User: A methionine sits on a helix at the site I'm looking at, with strands and loops nearby. The target is a phage tail assembly chaperone (TAC) from Lactobacillaceae, possibly one domain of it, and the binder is a nanobody.

Target: MSKVLGFKSFTLPINGKDEKFSFNMRFSELLDEFVKGTNNGITFEVGLKMVMSKLIMEESPIALRDILLVANHAVGGKLTVKTLNDYFEEDGTDLDALSQMVITNLEETRFTSKVVAAVQKQAAAQ

Starting binder: QVQLQESGGGLVQAGGSLRLSCAASGNTRRLFLMGWYRQAPGKEREFVAAIFTGGGANYADSVKGRFTISRDNAKNTVYLQMNSLKPEDTAVYYCASFEGGYWGQGTQVTVSS

Predicted complex (target, then binder):
Amino acid sequence: MSKVLGFKSFTLPINGKDEKFSFNMRFSELLDEFVKGTNNGITFEVGLKMVMSKLIMEESPIALRDILLVANHAVGGKLTVKTLNDYFEEDGTDLDALSQMVITNLEETRFTSKVVAAVQKQAAAQ
Amino acid sequence: QVQLQESGGGLVQAGGSLRLSCAASGNTRRLFLMGWYRQAPGKEREFVAAIFTGGGANYADSVKGRFTISRDNAKNTVYLQMNSLKPEDTAVYYCASFEGGYWGQGTQVTVSS
């Protein structure tokens, strides 16, 4: 067992497989491409804040799914939107707990922690 | 750092029942998803069951209807009730914390016919 300071990773049991997710540098690259592909002309920081706001303030299952997809692909995973949708629809999958797990990991990740903290502070002020 | 300690394994006849326990200690604030994997000799480790903090659970198809996962959040303990056991369930069972990748040492379950 080894730890990498400043990065967070985890697994989920999807289709009986131990699927891996990481909020590493590759995640940041892929998330940047994702947000720029759907929001022309924005900076990475603005795009990240929009995604985090959807996850934290709007409790968007779509934002949760997209973050998971990008984090899986960041470690070479092959999950699809359909596979994640099916997982989300399983009776036992607790989207609130899953969201909280993802948020907690992003809070503790070097590349996302400041933006997450800012969004959480904004949410608490409402 | 989380430490996971399994108990409850043993030898049981086919059709019997067994209950595994997994006690978590250390930094237990982040036990959002815990579960069980198993590994039979000569086979790859396979998923058995997982349970979220709130009680939602997922199962491998091979154990659905026979195994039940539960947890006591106050005790940071996860349980696996295994009913209608088959020789094919013979394996070392590992408790896992999916966040952080922590594993127990494993407990042997042997189902004799």

How do they meet?

Model: The structures and effects here all come from calculation, with no experiment behind them. Numbering runs sequentially along each chain, not by an antibody scheme. The binder's CDR1 lies against the target helix carrying that methionine, Met101. CDR2 meets the loop from Glu90 to Asp94, CDR3 reaches both the helix and the strand at Thr11, and the framework touches Pro13 and Asp18. Each mutant is compared with the parent, the best design so far.

User: In CDR2, Thr53 has no steady contact, while Asn58 hydrogen-bonds to the target's Glu90 and rests on Gly92. Does Thr53→Arg/Asn58→Lys push affinity up or down?

Model: Up, by prediction, and this becomes the parent. Lys58 forms a salt bridge with Glu90, hydrogen-bonds to Thr93 and lies against Tyr87. Arg53 only grazes the target, and the binder's Gly54 gains a backbone bond to Asp94. Positive charge plausibly suits this acidic loop, though this mutant cannot separate the swaps.

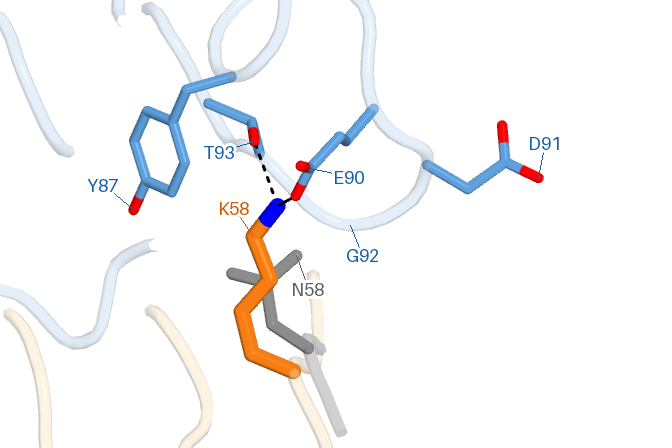
Asn58→Lys near Tyr87, Glu90 and Thr93, with the old side chain gray, the new one orange and target residues blue. In every panel, a dashed line is a polar contact in that particular model; the description keeps to bonds found in a majority of the models.

User: Ala50 just brushes the target's Pro13. Imagine a version differing only by Ala50→Lys. How would it compare?

Model: Its predicted affinity is far lower. No reliable binding arrangement emerges, so I can only infer that a long, charged side chain lacks room here.

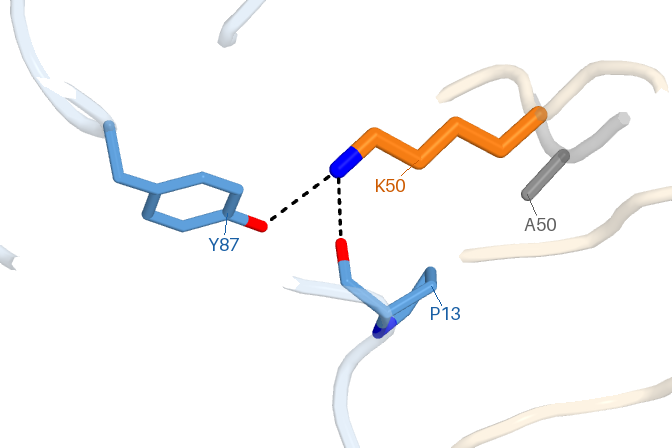
Ala50→Lys beside the target's Pro13 and Tyr87.

User: Arg30 pairs with the target's Glu108 and leans on Thr104. Phe98 covers Thr11 and Pro13, bonding backbone to backbone with Thr11. Say we make Arg30→Leu/Phe98→Val: gain, loss or no real change?

Model: A large predicted loss. Leu30 hardly reaches Thr104, Val98 keeps Pro13 and a bond to Thr11, and the binder's Glu99 loses its hydrogen bond to Asn105. Removing the salt bridge may be costly, but either swap could be responsible.

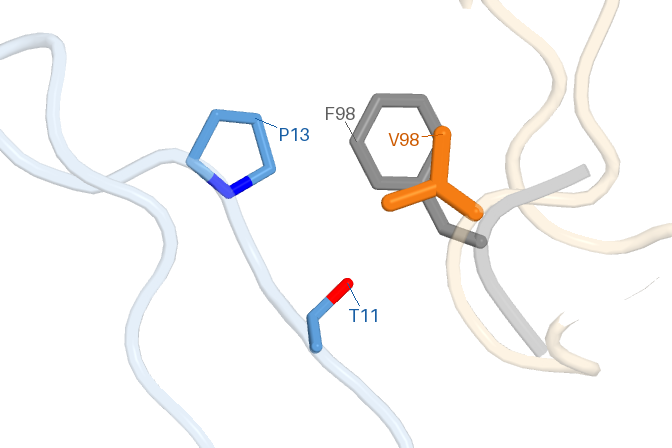
Phe98→Val beside the target's Thr11 and Pro13.

User: Phe32 rests on the target's Gln100, Met101 and Thr104. I need something at least as good as the parent. Does Phe32→Leu clear that bar?

Model: It matches it in the prediction, and the parent stays. Leu32 gives up Thr104, and the binder's bond to Asn105 goes. New contacts may compensate, including a salt bridge from the binder's Arg29 to the target's Glu107.

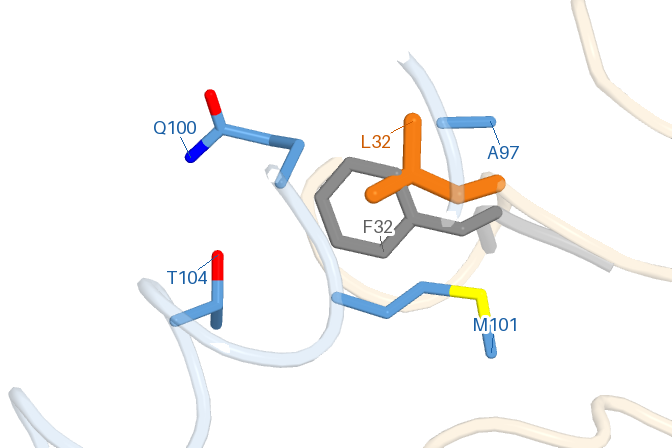
Phe32→Leu against the target's Gln100, Met101 and Thr104.

User: With Phe98→Asn alone, replacing the ring on the target's Thr11 and Pro13, would the binder hold more firmly?

Model: Yes, more firmly in the model, and the swap is kept. Asn98 retains the backbone pairing and adds a hydrogen bond to Thr11's backbone. A strand edge offers polar partners, which may make up for the ring's packing.

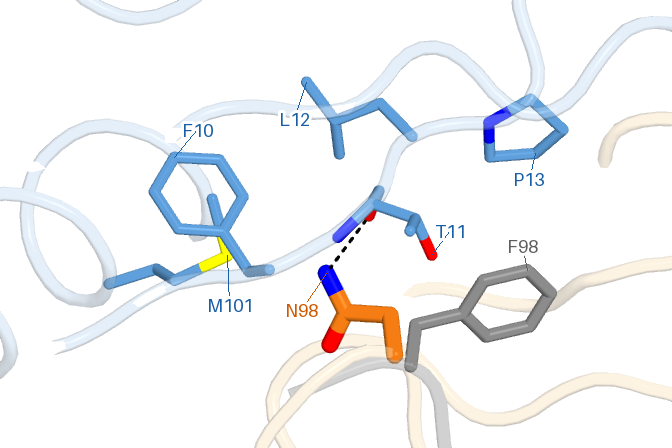
Phe98→Asn along the target's Phe10 to Pro13, with Met101 also drawn.

User: Lys58 engages the target's Tyr87, Glu90, Thr93 and Asp91 backbone, while Asn98 bonds to Thr11. Does Lys58→Arg/Asn98→Arg improve or worsen binding?

Model: It is predicted to worsen it greatly, leaving no trustworthy model of the complex. Arginine keeps the charge at 58 but is bulkier than either old residue. Crowding at either position is possible.

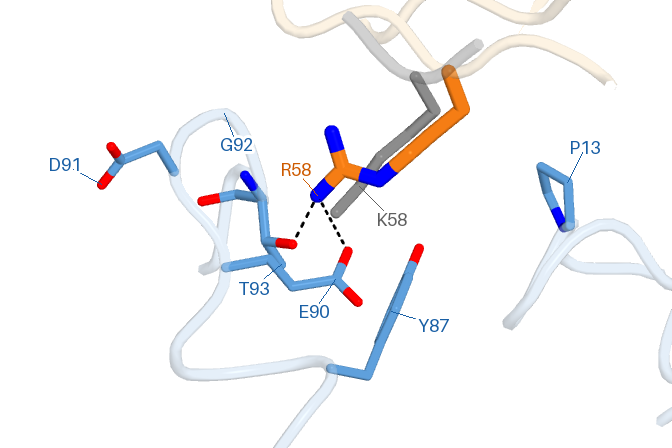
Lys58→Arg near the target's Tyr87, Glu90, Asp91 and Thr93.

User: Arg53 only grazes the target's Asp94. Does reverting it, Arg53→Thr, move affinity up or down?

Model: Neither direction, the prediction suggests, so Arg53 stays. Threonine makes only glancing contact with Asp94 and Ala97. That points to Lys58 as the likely source of the earlier paired gain.

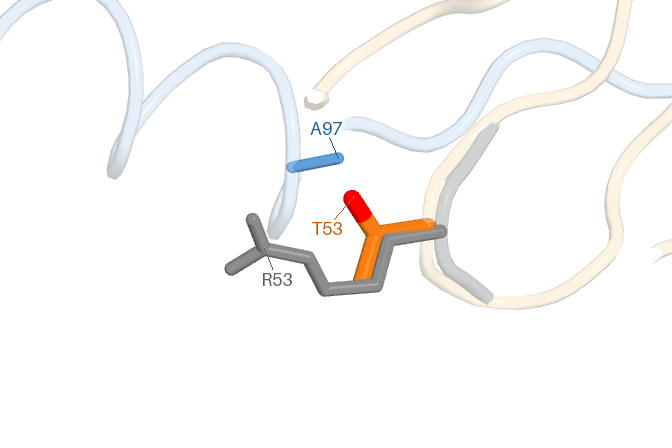
Arg53→Thr near the target's Ala97.

User: Picture Phe32→Val, in place of the ring on the target's Gln100, Met101 and Thr104. How does that compare?

Model: Predicted affinity is lower. Val32 touches Ala97 and Met101 but misses Gln100 and Thr104, and the binder loses hydrogen bonds to Asp94, Thr11 and Asn105. Valine is probably too short to span this helix face.

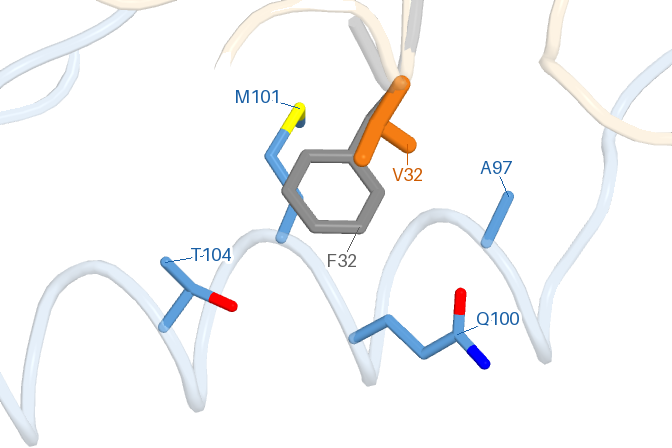
Phe32→Val against the target's Ala97, Gln100, Met101 and Thr104.

User: Glu99 lies against the target's Phe10 and Met101 and hydrogen-bonds to Asn105. Is Glu99→Asp a gain, a loss or neither?

Model: A predicted gain, giving a new parent. Asp99 leaves Phe10 but keeps Met101 and Asn105. The binder's Gly100 now pairs with the backbone of Ser9, and Asn98's extra bond moves from Thr11's backbone to its side chain. The shorter acid may let CDR3 settle along the strand while still holding the helix.

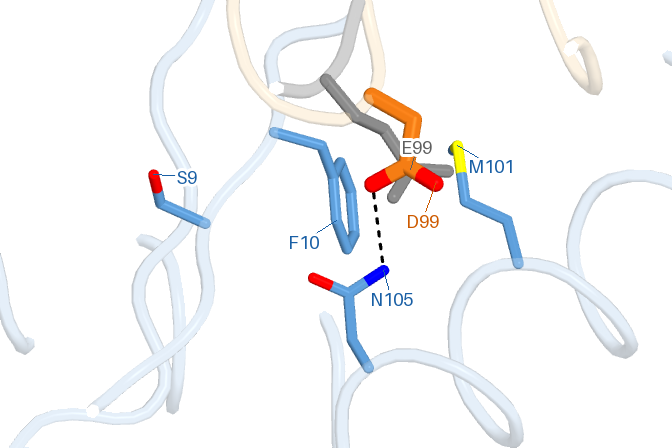
Glu99→Asp among the target's Ser9, Phe10, Met101 and Asn105.

User: Asn98 now bonds to the target's Thr11 through both backbone and side chain. Is the reversion Asn98→Phe at least as good as this parent?

Model: Yes, it comes out level in predicted binding, and Asn98 stays. Phenylalanine keeps the backbone pairing and covers Thr11 and Pro13 again. Asparagine's earlier advantage seems to depend on its surroundings, while the backbone bond is common to both.

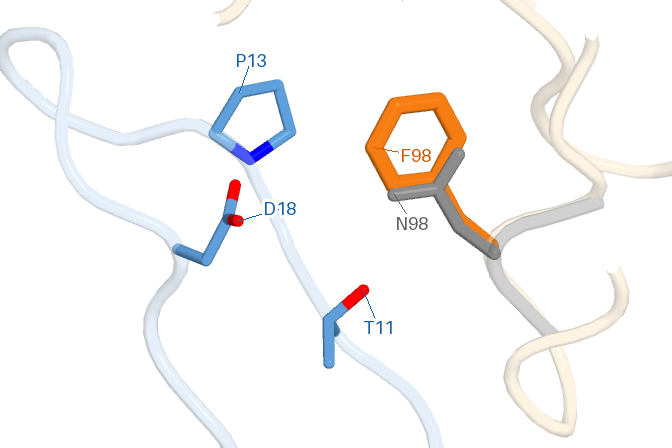
Asn98→Phe near the target's Thr11, Pro13 and Asp18.

User: Phe52 sits on the target's Thr93, Asp94 and Ala97. Would Phe52→Leu grip more firmly?

Model: No, far less firmly by prediction, with no dependable placement on the target. Leucine is also hydrophobic, so the ring's breadth and flatness probably matter where the target's loop meets its helix.

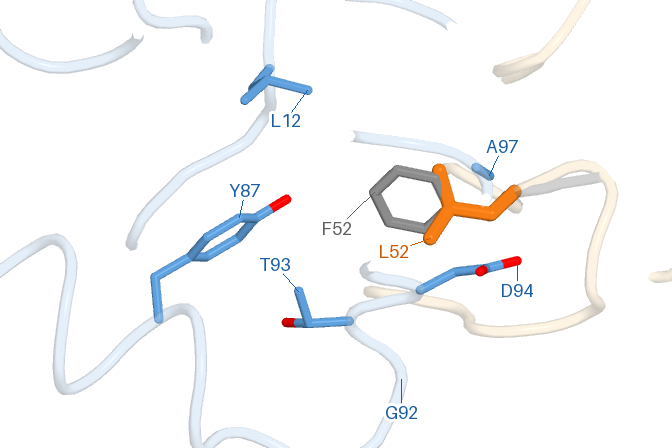
Phe52→Leu, overlaid on the parent's pose, near the target's Thr93, Asp94 and Ala97.

User: Phe32 still contacts the target's Gln100, Met101 and Thr104. With Asn98 and Asp99 in place, does Phe32→Leu improve or worsen binding?

Model: It worsens predicted binding this time. Leu32 again misses Thr104, and the binder loses both Asp99's bond to Asn105 and Gly100's pairing with Ser9. No Arg29 salt bridge is gained. The same swap may cost more because this parent has more CDR3 bonding to lose.

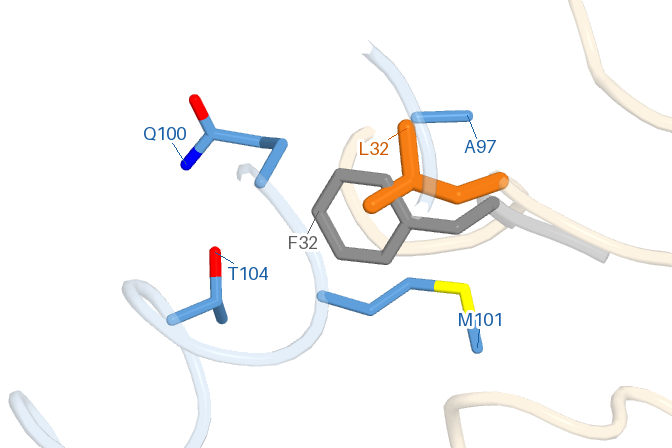
Phe32→Leu beside the target's Ala97, Gln100, Met101 and Thr104.

User: The binder's Gly100 pairs with the backbone of the target's Ser9. Which way does Gly100→Leu push affinity?

Model: Down, in the model. The backbone bond disappears and Leu100 scarcely contacts Ser9. Glycine probably permits a close approach or backbone shape that leucine cannot manage.

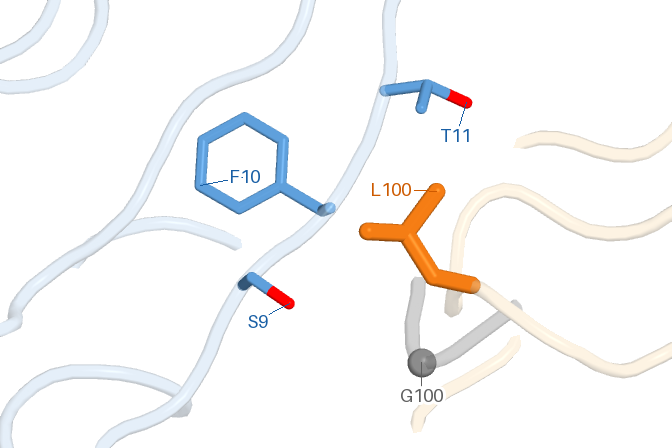
Gly100→Leu beside the target's Ser9, Phe10 and Thr11.

User: Take a mutant differing only by Lys58→Asn, replacing the residue that holds the target's Tyr87, Glu90, Asp91 and Thr93. How does it compare?

Model: Its expected affinity is far lower, and no convincing complex forms. Asparagine lacks lysine's charge and reach, which supports Lys58 as an anchor. The starting binder did dock with Asn58, though, so the contacts don't fully explain so steep a fall.

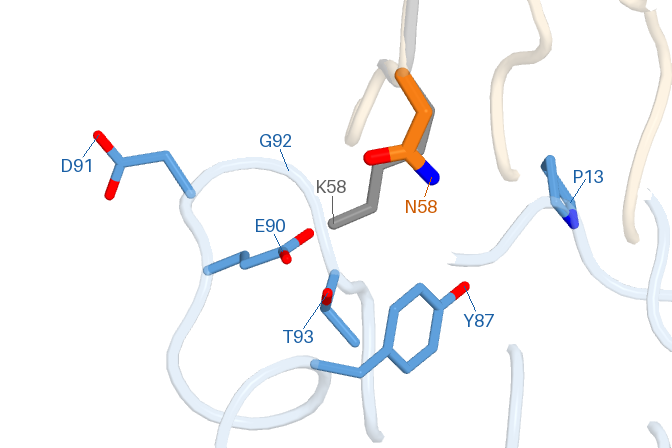
Lys58→Asn, superimposed on the parent's pose, near the target's Tyr87, Glu90 and Thr93.

User: Gly54 bonds through its backbone to the target's Asp94. Suppose we introduce Gly54→Thr: gain, loss or no real change?

Model: A computed loss. Thr54 hydrogen-bonds to Asp94 and presses against it, so the contacts alone don't account for this. A branched side chain may strain a turn that suits glycine.

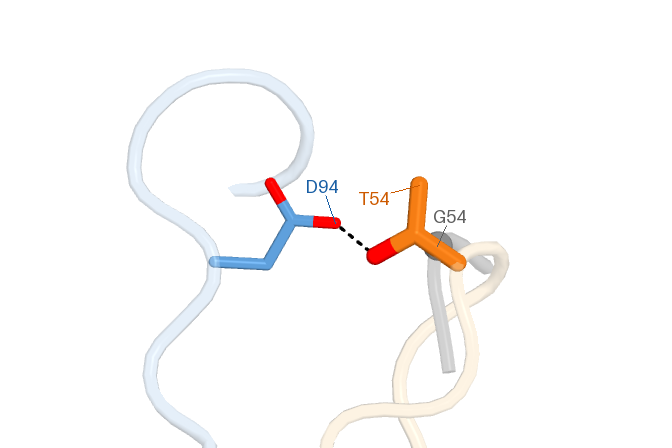
Gly54→Thr next to the target's Asp94.

User: Asp99 touches the target's Met101 and bonds to Asn105. Does Asp99→Leu at least equal the parent?

Model: No, it is predicted to fall far short. Leu99 lies on Thr11, Leu12 and Pro13 instead, with its backbone bonded to Thr11, while Asn98 loses its own pairing there. Without a polar group for Asn105, CDR3 seems to slip out of register.

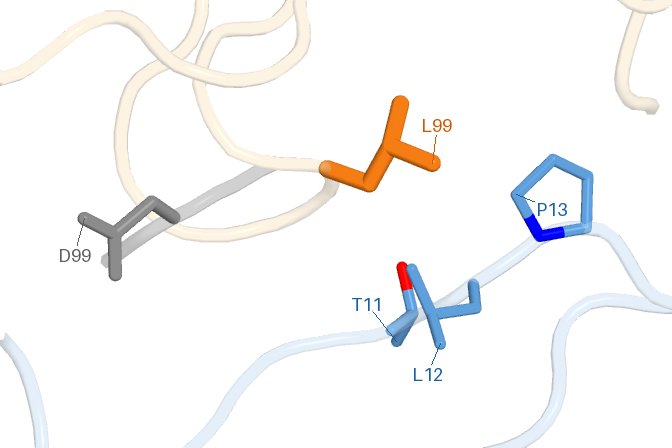
Asp99→Leu by the target's Thr11, Leu12 and Pro13, with the parent overlaid on the new pose.

User: Phe52 covers the target's Thr93, Asp94 and Ala97, and Lys58 bridges to Glu90. Would Phe52→Met/Lys58→His hold on more tightly?

Model: No, much less tightly by prediction, with no credible docking. Methionine lacks the ring, and histidine is shorter than lysine and mostly uncharged. Both positions are sensitive alone, so either swap could suffice.

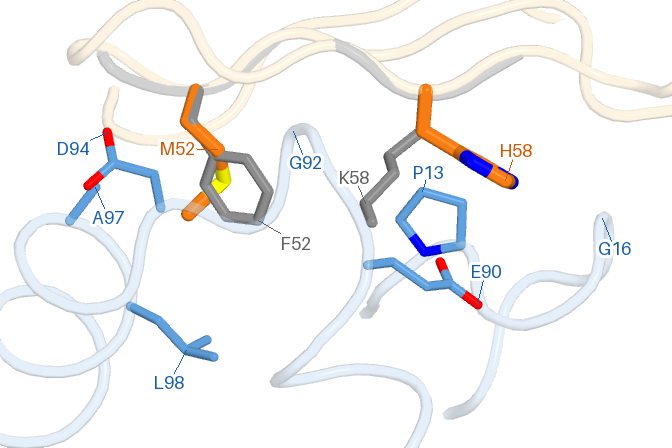
Phe52→Met/Lys58→His, placed on the parent's pose, near the target's Glu90, Gly92, Asp94 and Ala97.

User: Phe32 lies on the target's helix around Met101, and Leu33 touches its Leu12. Does Phe32→Tyr/Leu33→Pro help or hurt binding?

Model: It hurts predicted binding badly, and the binder finds no well-defined position. Proline could distort CDR1, or tyrosine's hydroxyl could fit poorly against the helix. The pair doesn't tell us which.

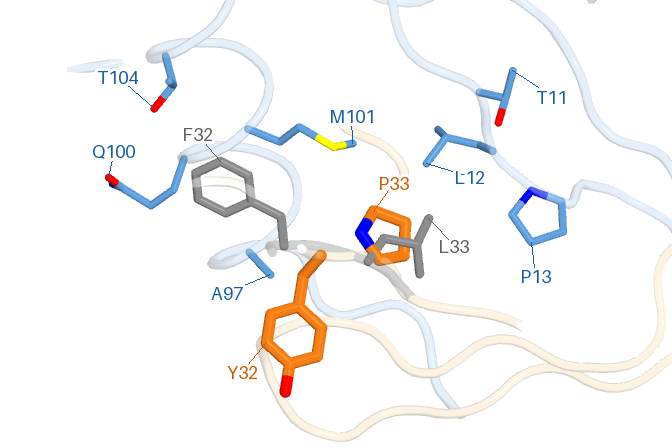
Phe32→Tyr/Leu33→Pro, overlaid on the parent's pose, near the target's Leu12, Gln100, Met101 and Thr104.

User: Gly54 bonds to the target's Asp94, and Asn98 to its Thr11. Does Gly54→Leu/Asn98→Asp send affinity up or down?

Model: Sharply down, as modelled, with no reliable complex. Bulk at 54 would fit the threonine result, but a second acid beside the binder's Asp99 could also be unfavorable.

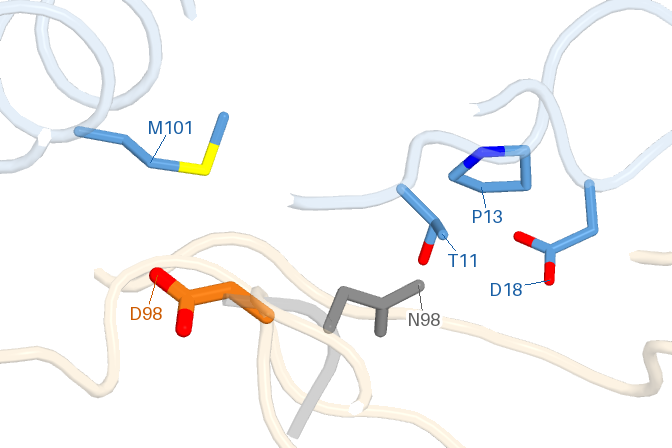
Asn98→Asp near the target's Thr11, Pro13, Asp18 and Met101.

User: Which design comes out best overall?

Model: The one carrying Thr53→Arg/Asn58→Lys/Phe98→Asn/Glu99→Asp. Its predicted binding is far better than the starting binder's, and its interface is modelled with confidence.

Final binder: QVQLQESGGGLVQAGGSLRLSCAASGNTRRLFLMGWYRQAPGKEREFVAAIFRGGGAKYADSVKGRFTISRDNAKNTVYLQMNSLKPEDTAVYYCASNDGGYWGQGTQVTVSS

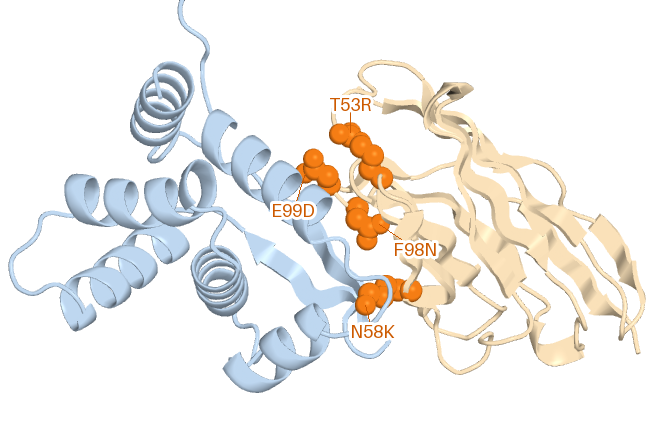
The whole final complex, with the target pale blue, the binder pale orange and side chains that differ from the start as orange spheres.

User: So what does this target want from a binder?

Model: At the target's acidic loop, the predictions favor Lys58 reaching Glu90 and Thr93, with Phe52 against the start of the helix and Gly54 beside Asp94. Along the helix they favor Phe32 across Gln100, Met101 and Thr104, and a short acid, Asp99, bonding to Asn105. Arg30's bridge to Glu108 looks worth keeping, though it is never changed alone. At the strand, they favor backbone pairing from the binder's residue 98 to Thr11 and from Gly100 to Ser9. Position 98 accepts asparagine or phenylalanine, and 53 accepts arginine or threonine.

They argue against smaller aliphatic residues in place of the rings at 32 and 52, lysine at 50, asparagine at 58, leucine at 99, and added bulk at the binder's Gly54 and Gly100. A swap that looks harmless in one parent can be costly in another, so each needs judging in its own setting.